# Reshaping a minibinder for Deinococcus DinB

The starting design is a 63-residue minibinder of three helices, set against the damage-inducible protein DinB from Deinococcus. It rests mostly on target loops, while its C-terminal end reaches a helical part of the site. All the complexes described here are computer models, and the outcomes are predictions drawn from them, not measurements.

Target sequence: MNVREYYTYLSGAREELWNFLRALPEADLGRPLIEDGDRFRCIKDLVLHVIDVEDHWLHDVARGGQGVSARYPHDWVRPRAEEYALPWILQYGGEVQERTRAFLASGPDLAARVRLIRDDPQGETVTLDALLWHVMTHEVRHAAQVSLLIRLLGHTPPWLDFLRFVRPQPAPAQG

Starting binder sequence: MRLRKHVDYALRKLRRYFRRVPPEEAGPSDALKLQSLLDRLSAVRNDDEAREVIQELLRFVFQ

The two are predicted to dock like this:
Amino acid sequence: MNVREYYTYLSGAREELWNFLRALPEADLGRPLIEDGDRFRCIKDLVLHVIDVEDHWLHDVARGGQGVSARYPHDWVRPRAEEYALPWILQYGGEVQERTRAFLASGPDLAARVRLIRDDPQGETVTLDALLWHVMTHEVRHAAQVSLLIRLLGHTPPWLDFLRFVRPQPAPAQG
Amino acid sequence: MRLRKHVDYALRKLRRYFRRVPPEEAGPSDALKLQSLLDRLSAVRNDDEAREVIQELLRFVFQ
Repeated sequence: MNVREYYTYLSGAREELWNFLRALPEADLGRPLIEDGDRFRCIKDLVLHVIDVEDHWLHDVARGGQGVSARYPHDWVRPRAEEYALPWILQYGGEVQERTRAFLASGPDLAARVRLIRDDPQGETVTLDALLWHVMTHEVRHAAQVSLLIRLLGHTPPWLDFLRFVRPQPAPAQG
Repeated sequence: MRLRKHVDYALRKLRRYFRRVPPEEAGPSDALKLQSLLDRLSAVRNDDEAREVIQELLRFVFQ
């Protein structure tokens, strides 16, 4: 499975999660269910963080300063859930997602080296392929945290298993 | 220092964070990490030092 196929799953699962979250009260989304002192106290913190990471690595770093966050200013170190309502977060996330879809559709060279700190000739590089997998696996880990928080709020989280989004192809018909 | 722009950007973001959420109001582990990064960024003298701190900041922020 290549990064484009996996992003199709990931974005589909993400959209179902986003739709589920829209039905929850804003106060629940901002409830600090994780102990004080962490950047990730509530559902909104995790959702915004996932969007920030995709935007940073794929659009600011890999695409050379084309991050969407210029249109959605916030502090990336510790966004305050009280300042960012879910509709704002998901509008930002939708724009990041559409830019990633366009980027992948453009057929970028997945073997190309990406410099992790721009303009640092002695800095580390990774392949674009590895960076895409980093971003996607990072989201899967945090989506599991969001699902746990949904359960702690007393809800059943959406079923986001990979096999739900990948359909087996029917065997060819035999006479 | 070639990485001066990156250091200045990071310092501006960290100082803005502390104005919004003072260290005494942040959680203990976050406050200690962010204060340490702020101090180390302010003290970098060359690209090797800057790279080390910026890489650690990126791990902290985008983990």

Binder helix 1 runs from target I117 and R118, past the ring of W76, to the charged group of D75, R80 and E83. Helix 2 meets target D38, R39 and V77. Helix 3 starts beside target D120 and ends near target R39, V53 and H56.

Each mutant is compared with the parent, the best design up to that point. Swaps always refer to the binder, and target residues are marked as such.

## 1. R51Q

What happens when the arginine at position 51, in helix 3, becomes a neutral glutamine?

Result: The mutant scores below the parent and is set aside. R51 forms a salt bridge with target D120 and lies against target Q122. Glutamine is shorter and cannot supply that charge pairing, a likely reason for the loss. The mutant cannot be placed reliably on the target, so its own contacts are unknown.

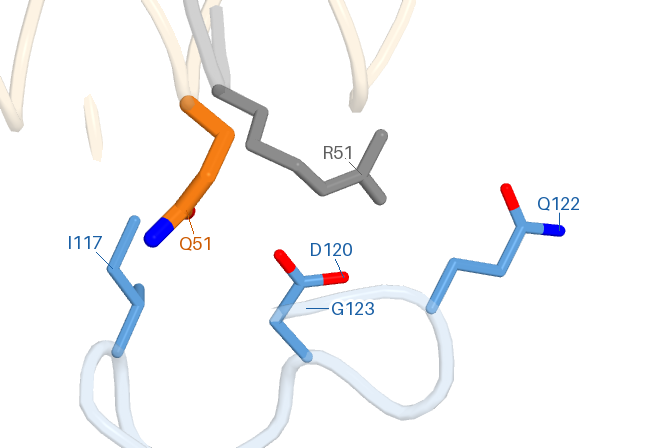
R51Q laid onto the parent's pose, with the old side chain gray, the new one orange and target I117, D120, Q122 and G123 blue. In every panel, a dashed line is a polar contact in that particular model; the text follows the consensus of the predictions, so the two can differ.

## 2. K13Y

How does a tyrosine fare in place of the lysine in helix 1?

Result: The swap is predicted to be harmless but brings no gain, so K13 stays. The lysine lies against target W76. Tyrosine keeps that contact and also reaches target V77, while binder L34 loses its own contact with V77. The two changes may simply cancel.

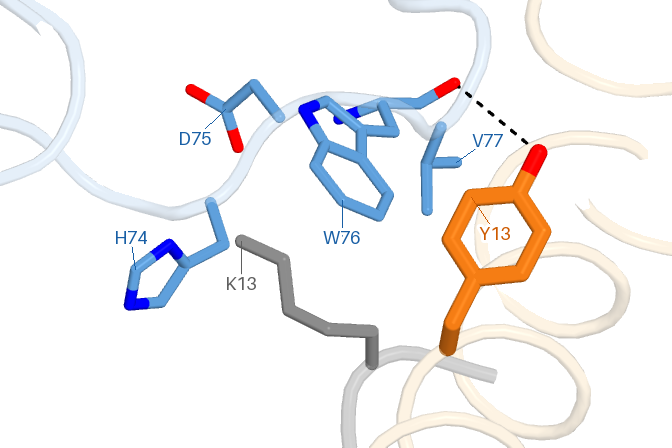
K13Y beside target H74, D75, W76 and V77.

## 3. R2D/F62N

What if a charge is reversed near the N-terminus and a ring at the end of helix 3 becomes a small amide?

Result: The pair underperforms in silico, and neither swap is kept. In the parent, R2 touches target P121 and F62 sits against target V53 and H56. No dependable placement emerges for the mutant. Polar asparagine seems a poor match for a valine and a histidine ring, but R2D may share the blame.

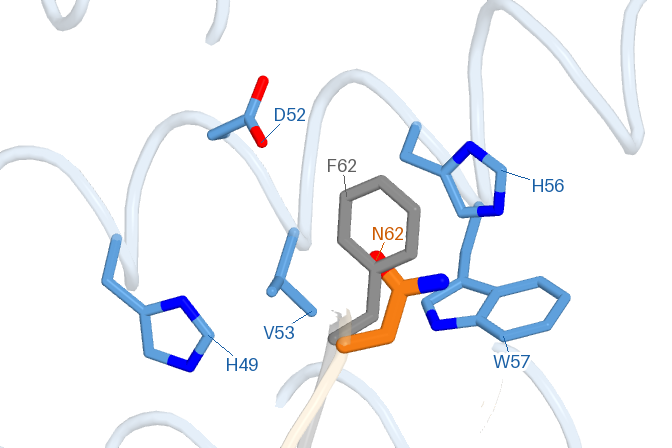
F62N among target H49, D52, V53, H56 and W57.

## 4. L3M/K13E

What comes of a methionine in the N-terminal loop together with a glutamate in helix 1?

Result: These swaps are expected to hurt, and the parent stands. L3 normally rests on target D120 and K13 on target W76, but the mutant's position is too uncertain to read new contacts. A negative charge may be unwelcome beside the tryptophan ring and nearby target D75, although its effect cannot be separated from that of L3M.

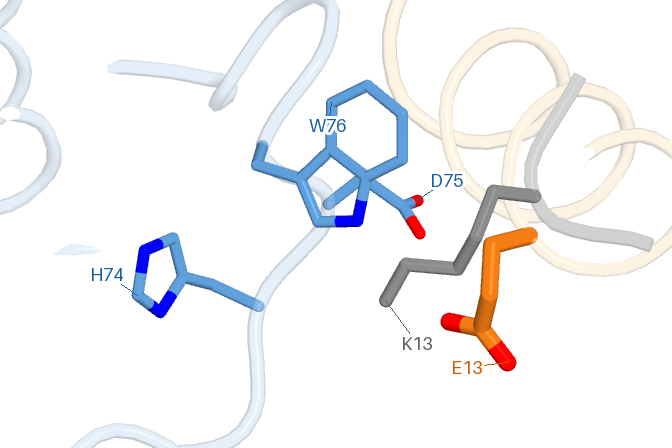
K13E laid onto the parent's pose, near target H74, D75 and W76.

## 5. R59F

Does it matter if the arginine at position 59, in helix 3, becomes a phenylalanine?

Result: The mutant outperforms the parent in silico and replaces it. R59 has no lasting contact with the target, whereas F59 settles against target W57 and L116. The ring probably covers a hydrophobic patch that the charged side chain leaves unused. Elsewhere, binder V21 picks up a contact with target R78.

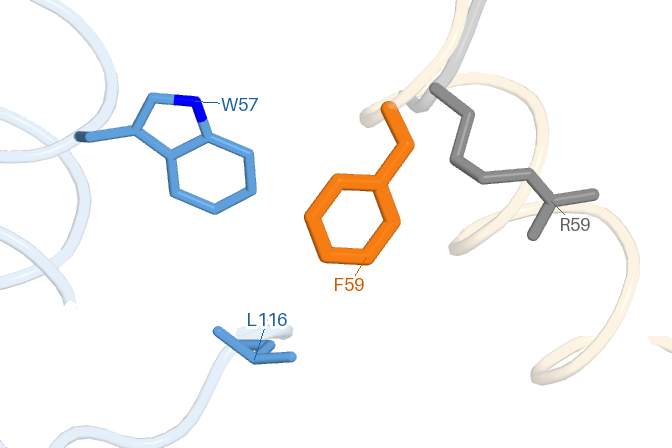
R59F with target W57 and L116.

## 6. A10Y

What follows when a small alanine in helix 1 grows into a tyrosine?

Result: This mutant scores far above the parent, and Y10 is carried forward with F59. Alanine makes no consistent target contact, but tyrosine reaches target W76, joining binder Y9 and K13 around it. Fuller burial of that large aromatic ring plausibly explains the gain.

Contacts also adjust farther away. Binder R2 meets target P121 and binder R51 meets target I117 and G123, while binder F60 stops leaning on target R39.

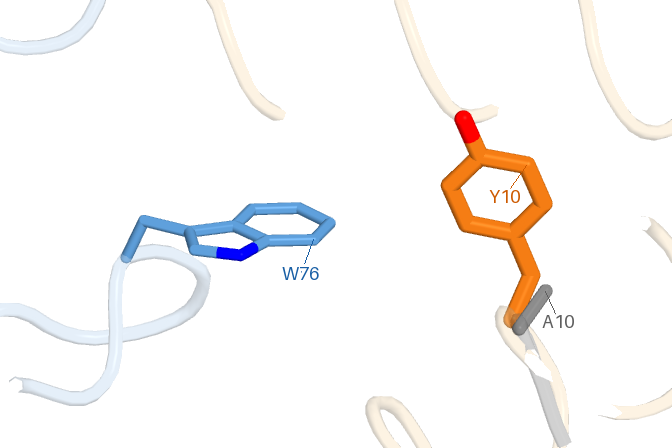
A10Y next to target W76.

## 7. Q63I

How does the design respond to isoleucine in place of its C-terminal glutamine?

Result: The swap is predicted to be very harmful, so Q63 remains. The backbone of Q63 hydrogen-bonds to target H49 and H142, and that of I63 to target H49 and H138. Binder R2 loses target P121, though other contacts appear, including binder F62 with target W57. These changes do not readily explain so large a drop. A branched hydrophobic side chain may fit badly in this polar, histidine-rich spot.

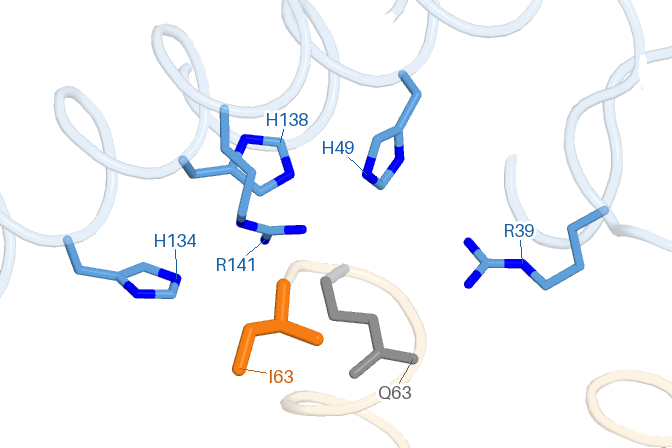
Q63I with target R39, H49, H134, H138 and R141.

## 8. D30N/F59Y

What is the effect of neutralizing an aspartate in helix 2 while adding a hydroxyl to the ring at position 59?

Result: The mutant scores below the parent and is dropped. D30 sits close to the like charge of target D38, but it also forms a salt bridge with target R39 and a hydrogen bond to that residue's backbone. N30 gives up those bonds for a hydrogen bond to target D38. Y59 loses the phenylalanine's contact with target W57 and only grazes target L116 and E124. Either swap could account for the decline.

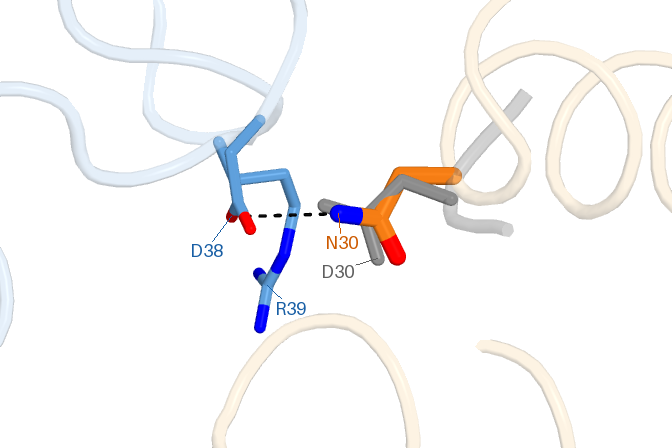
D30N beside target D38 and R39.

## 9. R2Y

What does a tyrosine do at position 2, in the N-terminal loop?

Result: It scores about level with the parent, which keeps R2. Both side chains lie against target P121. Tyrosine adds a hydrogen bond to the backbone of target D119, but binder H6 no longer rests on target I117, which may offset it.

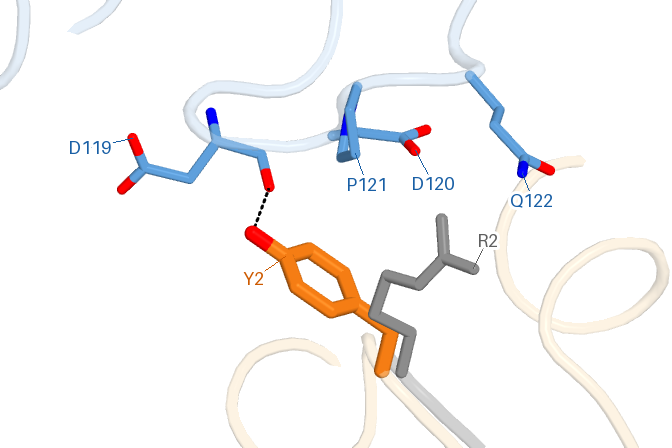
R2Y near target D119, D120, P121 and Q122.

## 10. H6A

What if the histidine in helix 1 is shortened to alanine?

Result: The swap is predicted to be harmful and is not adopted. H6 fits against target I117 and D119 and hydrogen-bonds to the backbone of target R118. Alanine holds none of these contacts, which suggests that the histidine's reach and polar ring help secure this target loop. Elsewhere, binder R51 gains close contact with target D120, and binder D30 draws away from target D38.

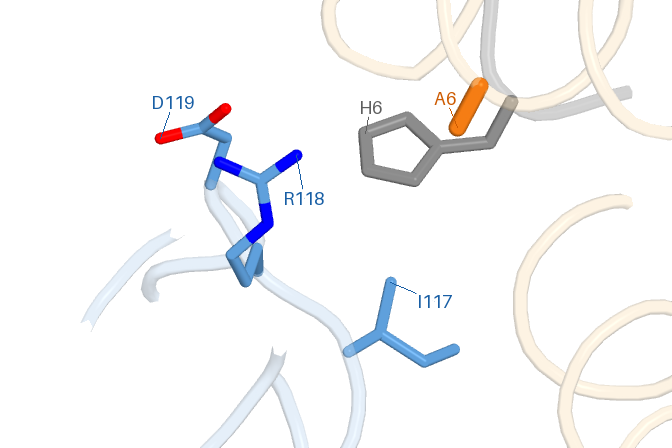
H6A with target I117, R118 and D119.

## 11. L3R/Q63L

How do an arginine near the N-terminus and a leucine at the C-terminus work together?

Result: They underperform badly in silico, leaving the parent unchanged. R3 loses the leucine's contact with target D120. L63 touches target H134 but lacks the backbone hydrogen bonds to target H49 and H142. The whole binder shifts: its Y9 leaves target W76 for target D60 and R118, and its H6 loses the bond to target R118. Together with Q63I, this hints that hydrophobic residues suit position 63 poorly, though L3R may contribute.

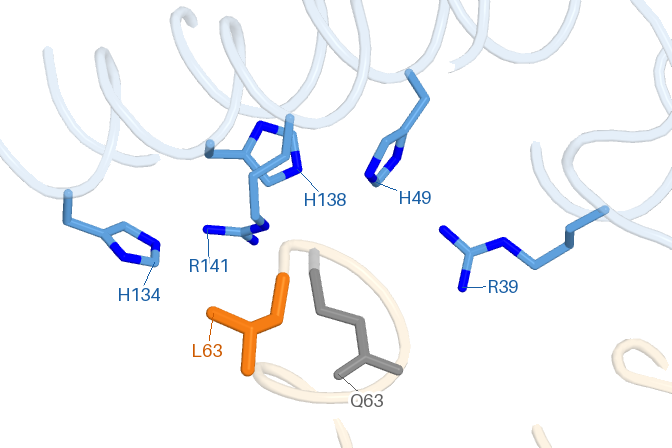
Q63L with target R39, H49, H134, H138 and R141.

## 12. G27H/P28T

What happens when the glycine and proline in the loop before helix 2 become histidine and threonine?

Result: The pair is expected to help, and this mutant becomes the parent. G27 only brushes target G37 and D38, and P28 has no stable partner. Afterward, H27 makes no persistent contact, while T28 rests against target G37.

Nearby, binder E25 gains a contact with target R41 and a salt bridge with target R78, and binder F60 again leans on target R39. The altered loop may present its glutamate better to these arginines, but neither swap can be credited alone.

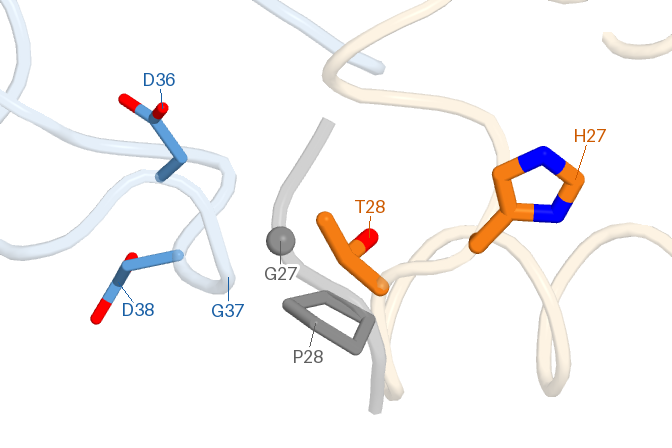
G27H/P28T beside target D36, G37 and D38.

## 13. F60D

How does an aspartate at position 60, in helix 3, compare with phenylalanine?

Result: It scores far below the parent, so F60 is retained. F60 lies along target R39 and hydrogen-bonds to it through the binder backbone. Despite its complementary charge, D60 hardly reaches that arginine, and binder D30 loses its salbridge to it as well. New contacts, such as binder L58 with target W57, do not compensate. The arginine seems better served here by a broad ring than by another acid.

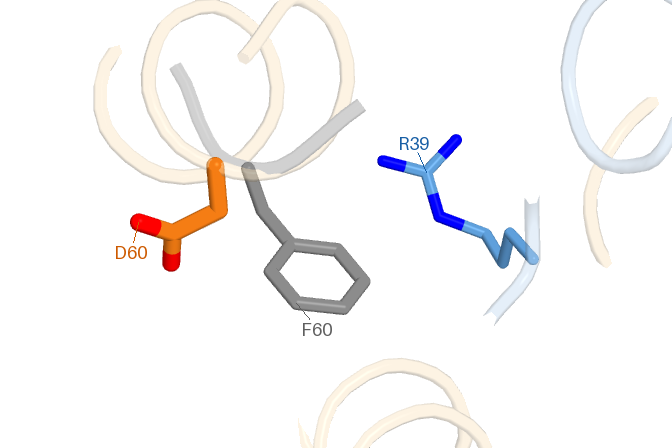
F60D next to target R39.

## 14. I54Y

What comes of exchanging the isoleucine in helix 3 for tyrosine?

Result: The mutant underperforms in silico and is not carried forward. Either residue touches target I117, so the larger ring finds no new partner. Binder D30 loses its salt bridge with target R39 and binder R51 loses target G123, although contacts form with target P121 and G37. The extra bulk may disturb how the binder sits.

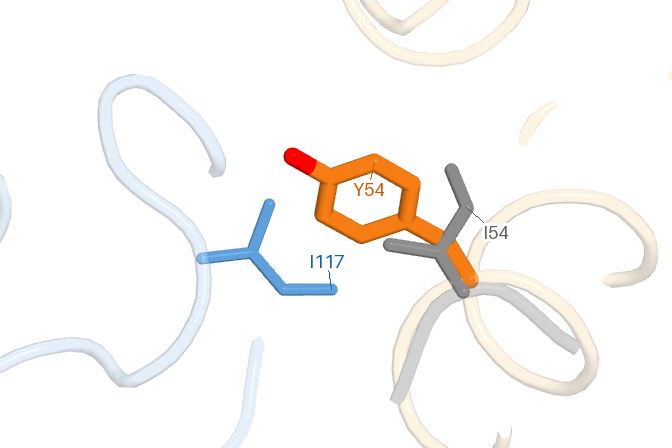
I54Y with target I117.

## 15. K13A/F62L

What if two side chains shrink, to alanine in helix 1 and leucine in helix 3?

Result: The combination is predicted to be harmless, with no advantage, and the parent stays. A13 only skims target W76 and V77, where lysine lies against the tryptophan. L62 keeps the phenylalanine's contacts with target V53 and H56, trades target W76 for W57, and adds a backbone hydrogen bond to target H138. Position 62 may need a hydrophobic side chain more than an aromatic one, though the two swaps could mask each other.

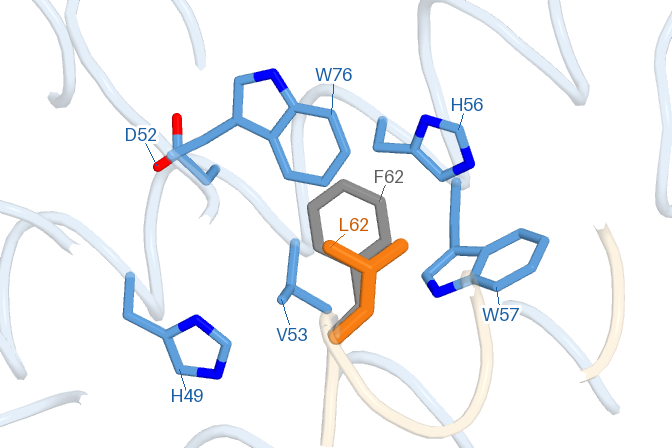
F62L among target H49, D52, V53, H56, W57 and W76.

## 16. R20N/L34E

How does the design fare with an asparagine late in helix 1 and a glutamate in helix 2?

Result: The swaps are expected to hurt severely, and both are discarded. R20 forms salt bridges with target D75 and E83, whereas N20 makes only glancing contact with target D75 and R80. E34 keeps the leucine's contact with target V77 and adds a salt bridge with target R78. Elsewhere, binder Y9 loses target W76, and binder D30 loses its salt bridge with target R39. Removing the charge pairs of R20 is a plausible cause, but this mutant does not isolate it.

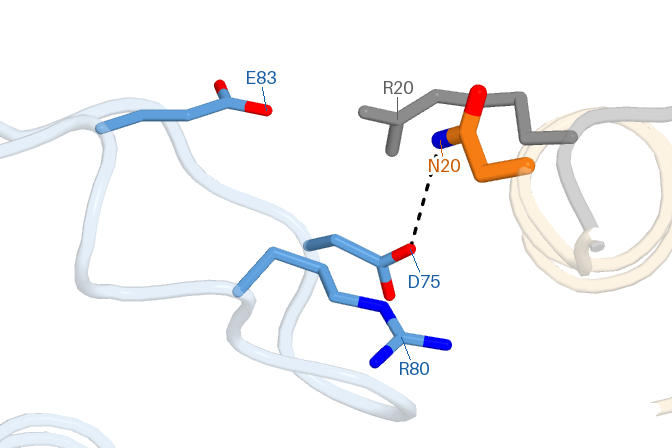
R20N near target D75, R80 and E83.

## The best design and what the target wants

The best design is mutant 12, which carries A10Y/G27H/P28T/R59F. It scores far above the start, and its interface is modelled with confidence.

Final binder sequence: MRLRKHVDYYLRKLRRYFRRVPPEEAHTSDALKLQSLLDRLSAVRNDDEAREVIQELLFFVFQ

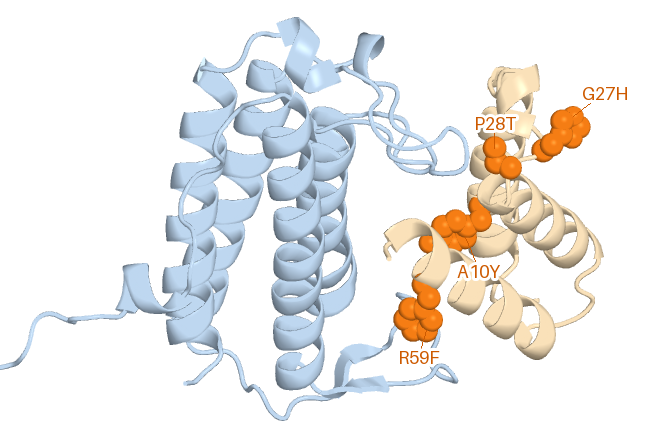
The whole final complex, with the target pale blue, the binder pale orange and the side chains that differ from the start as orange spheres.

The predictions favor aromatic cover for the target's tryptophans: tyrosine at binder position 10 against target W76, and phenylalanine at 59 against target W57. They also favor phenylalanine at 60 along target R39, a compact hydrophobic residue at 54 against target I117, and phenylalanine or possibly leucine at 62 against target V53 and H56.

Around these, the models prefer well-placed polar groups. Binder H6 bonds to the backbone of target R118, binder R51 pairs with target D120, and glutamine suits the C-terminus. With less certainty, since the evidence comes from paired swaps, they support binder R20 facing target D75 and E83, binder D30 facing target R39, and a loop that brings binder E25 to the target's arginines.

Binder positions 2 and 13 appear more tolerant, although mutants that include an acid at either score lower. The predictions argue against a hydrophobic residue at 63, an acid at 60, a bulky ring at 54, trimming H6 or neutralizing R51.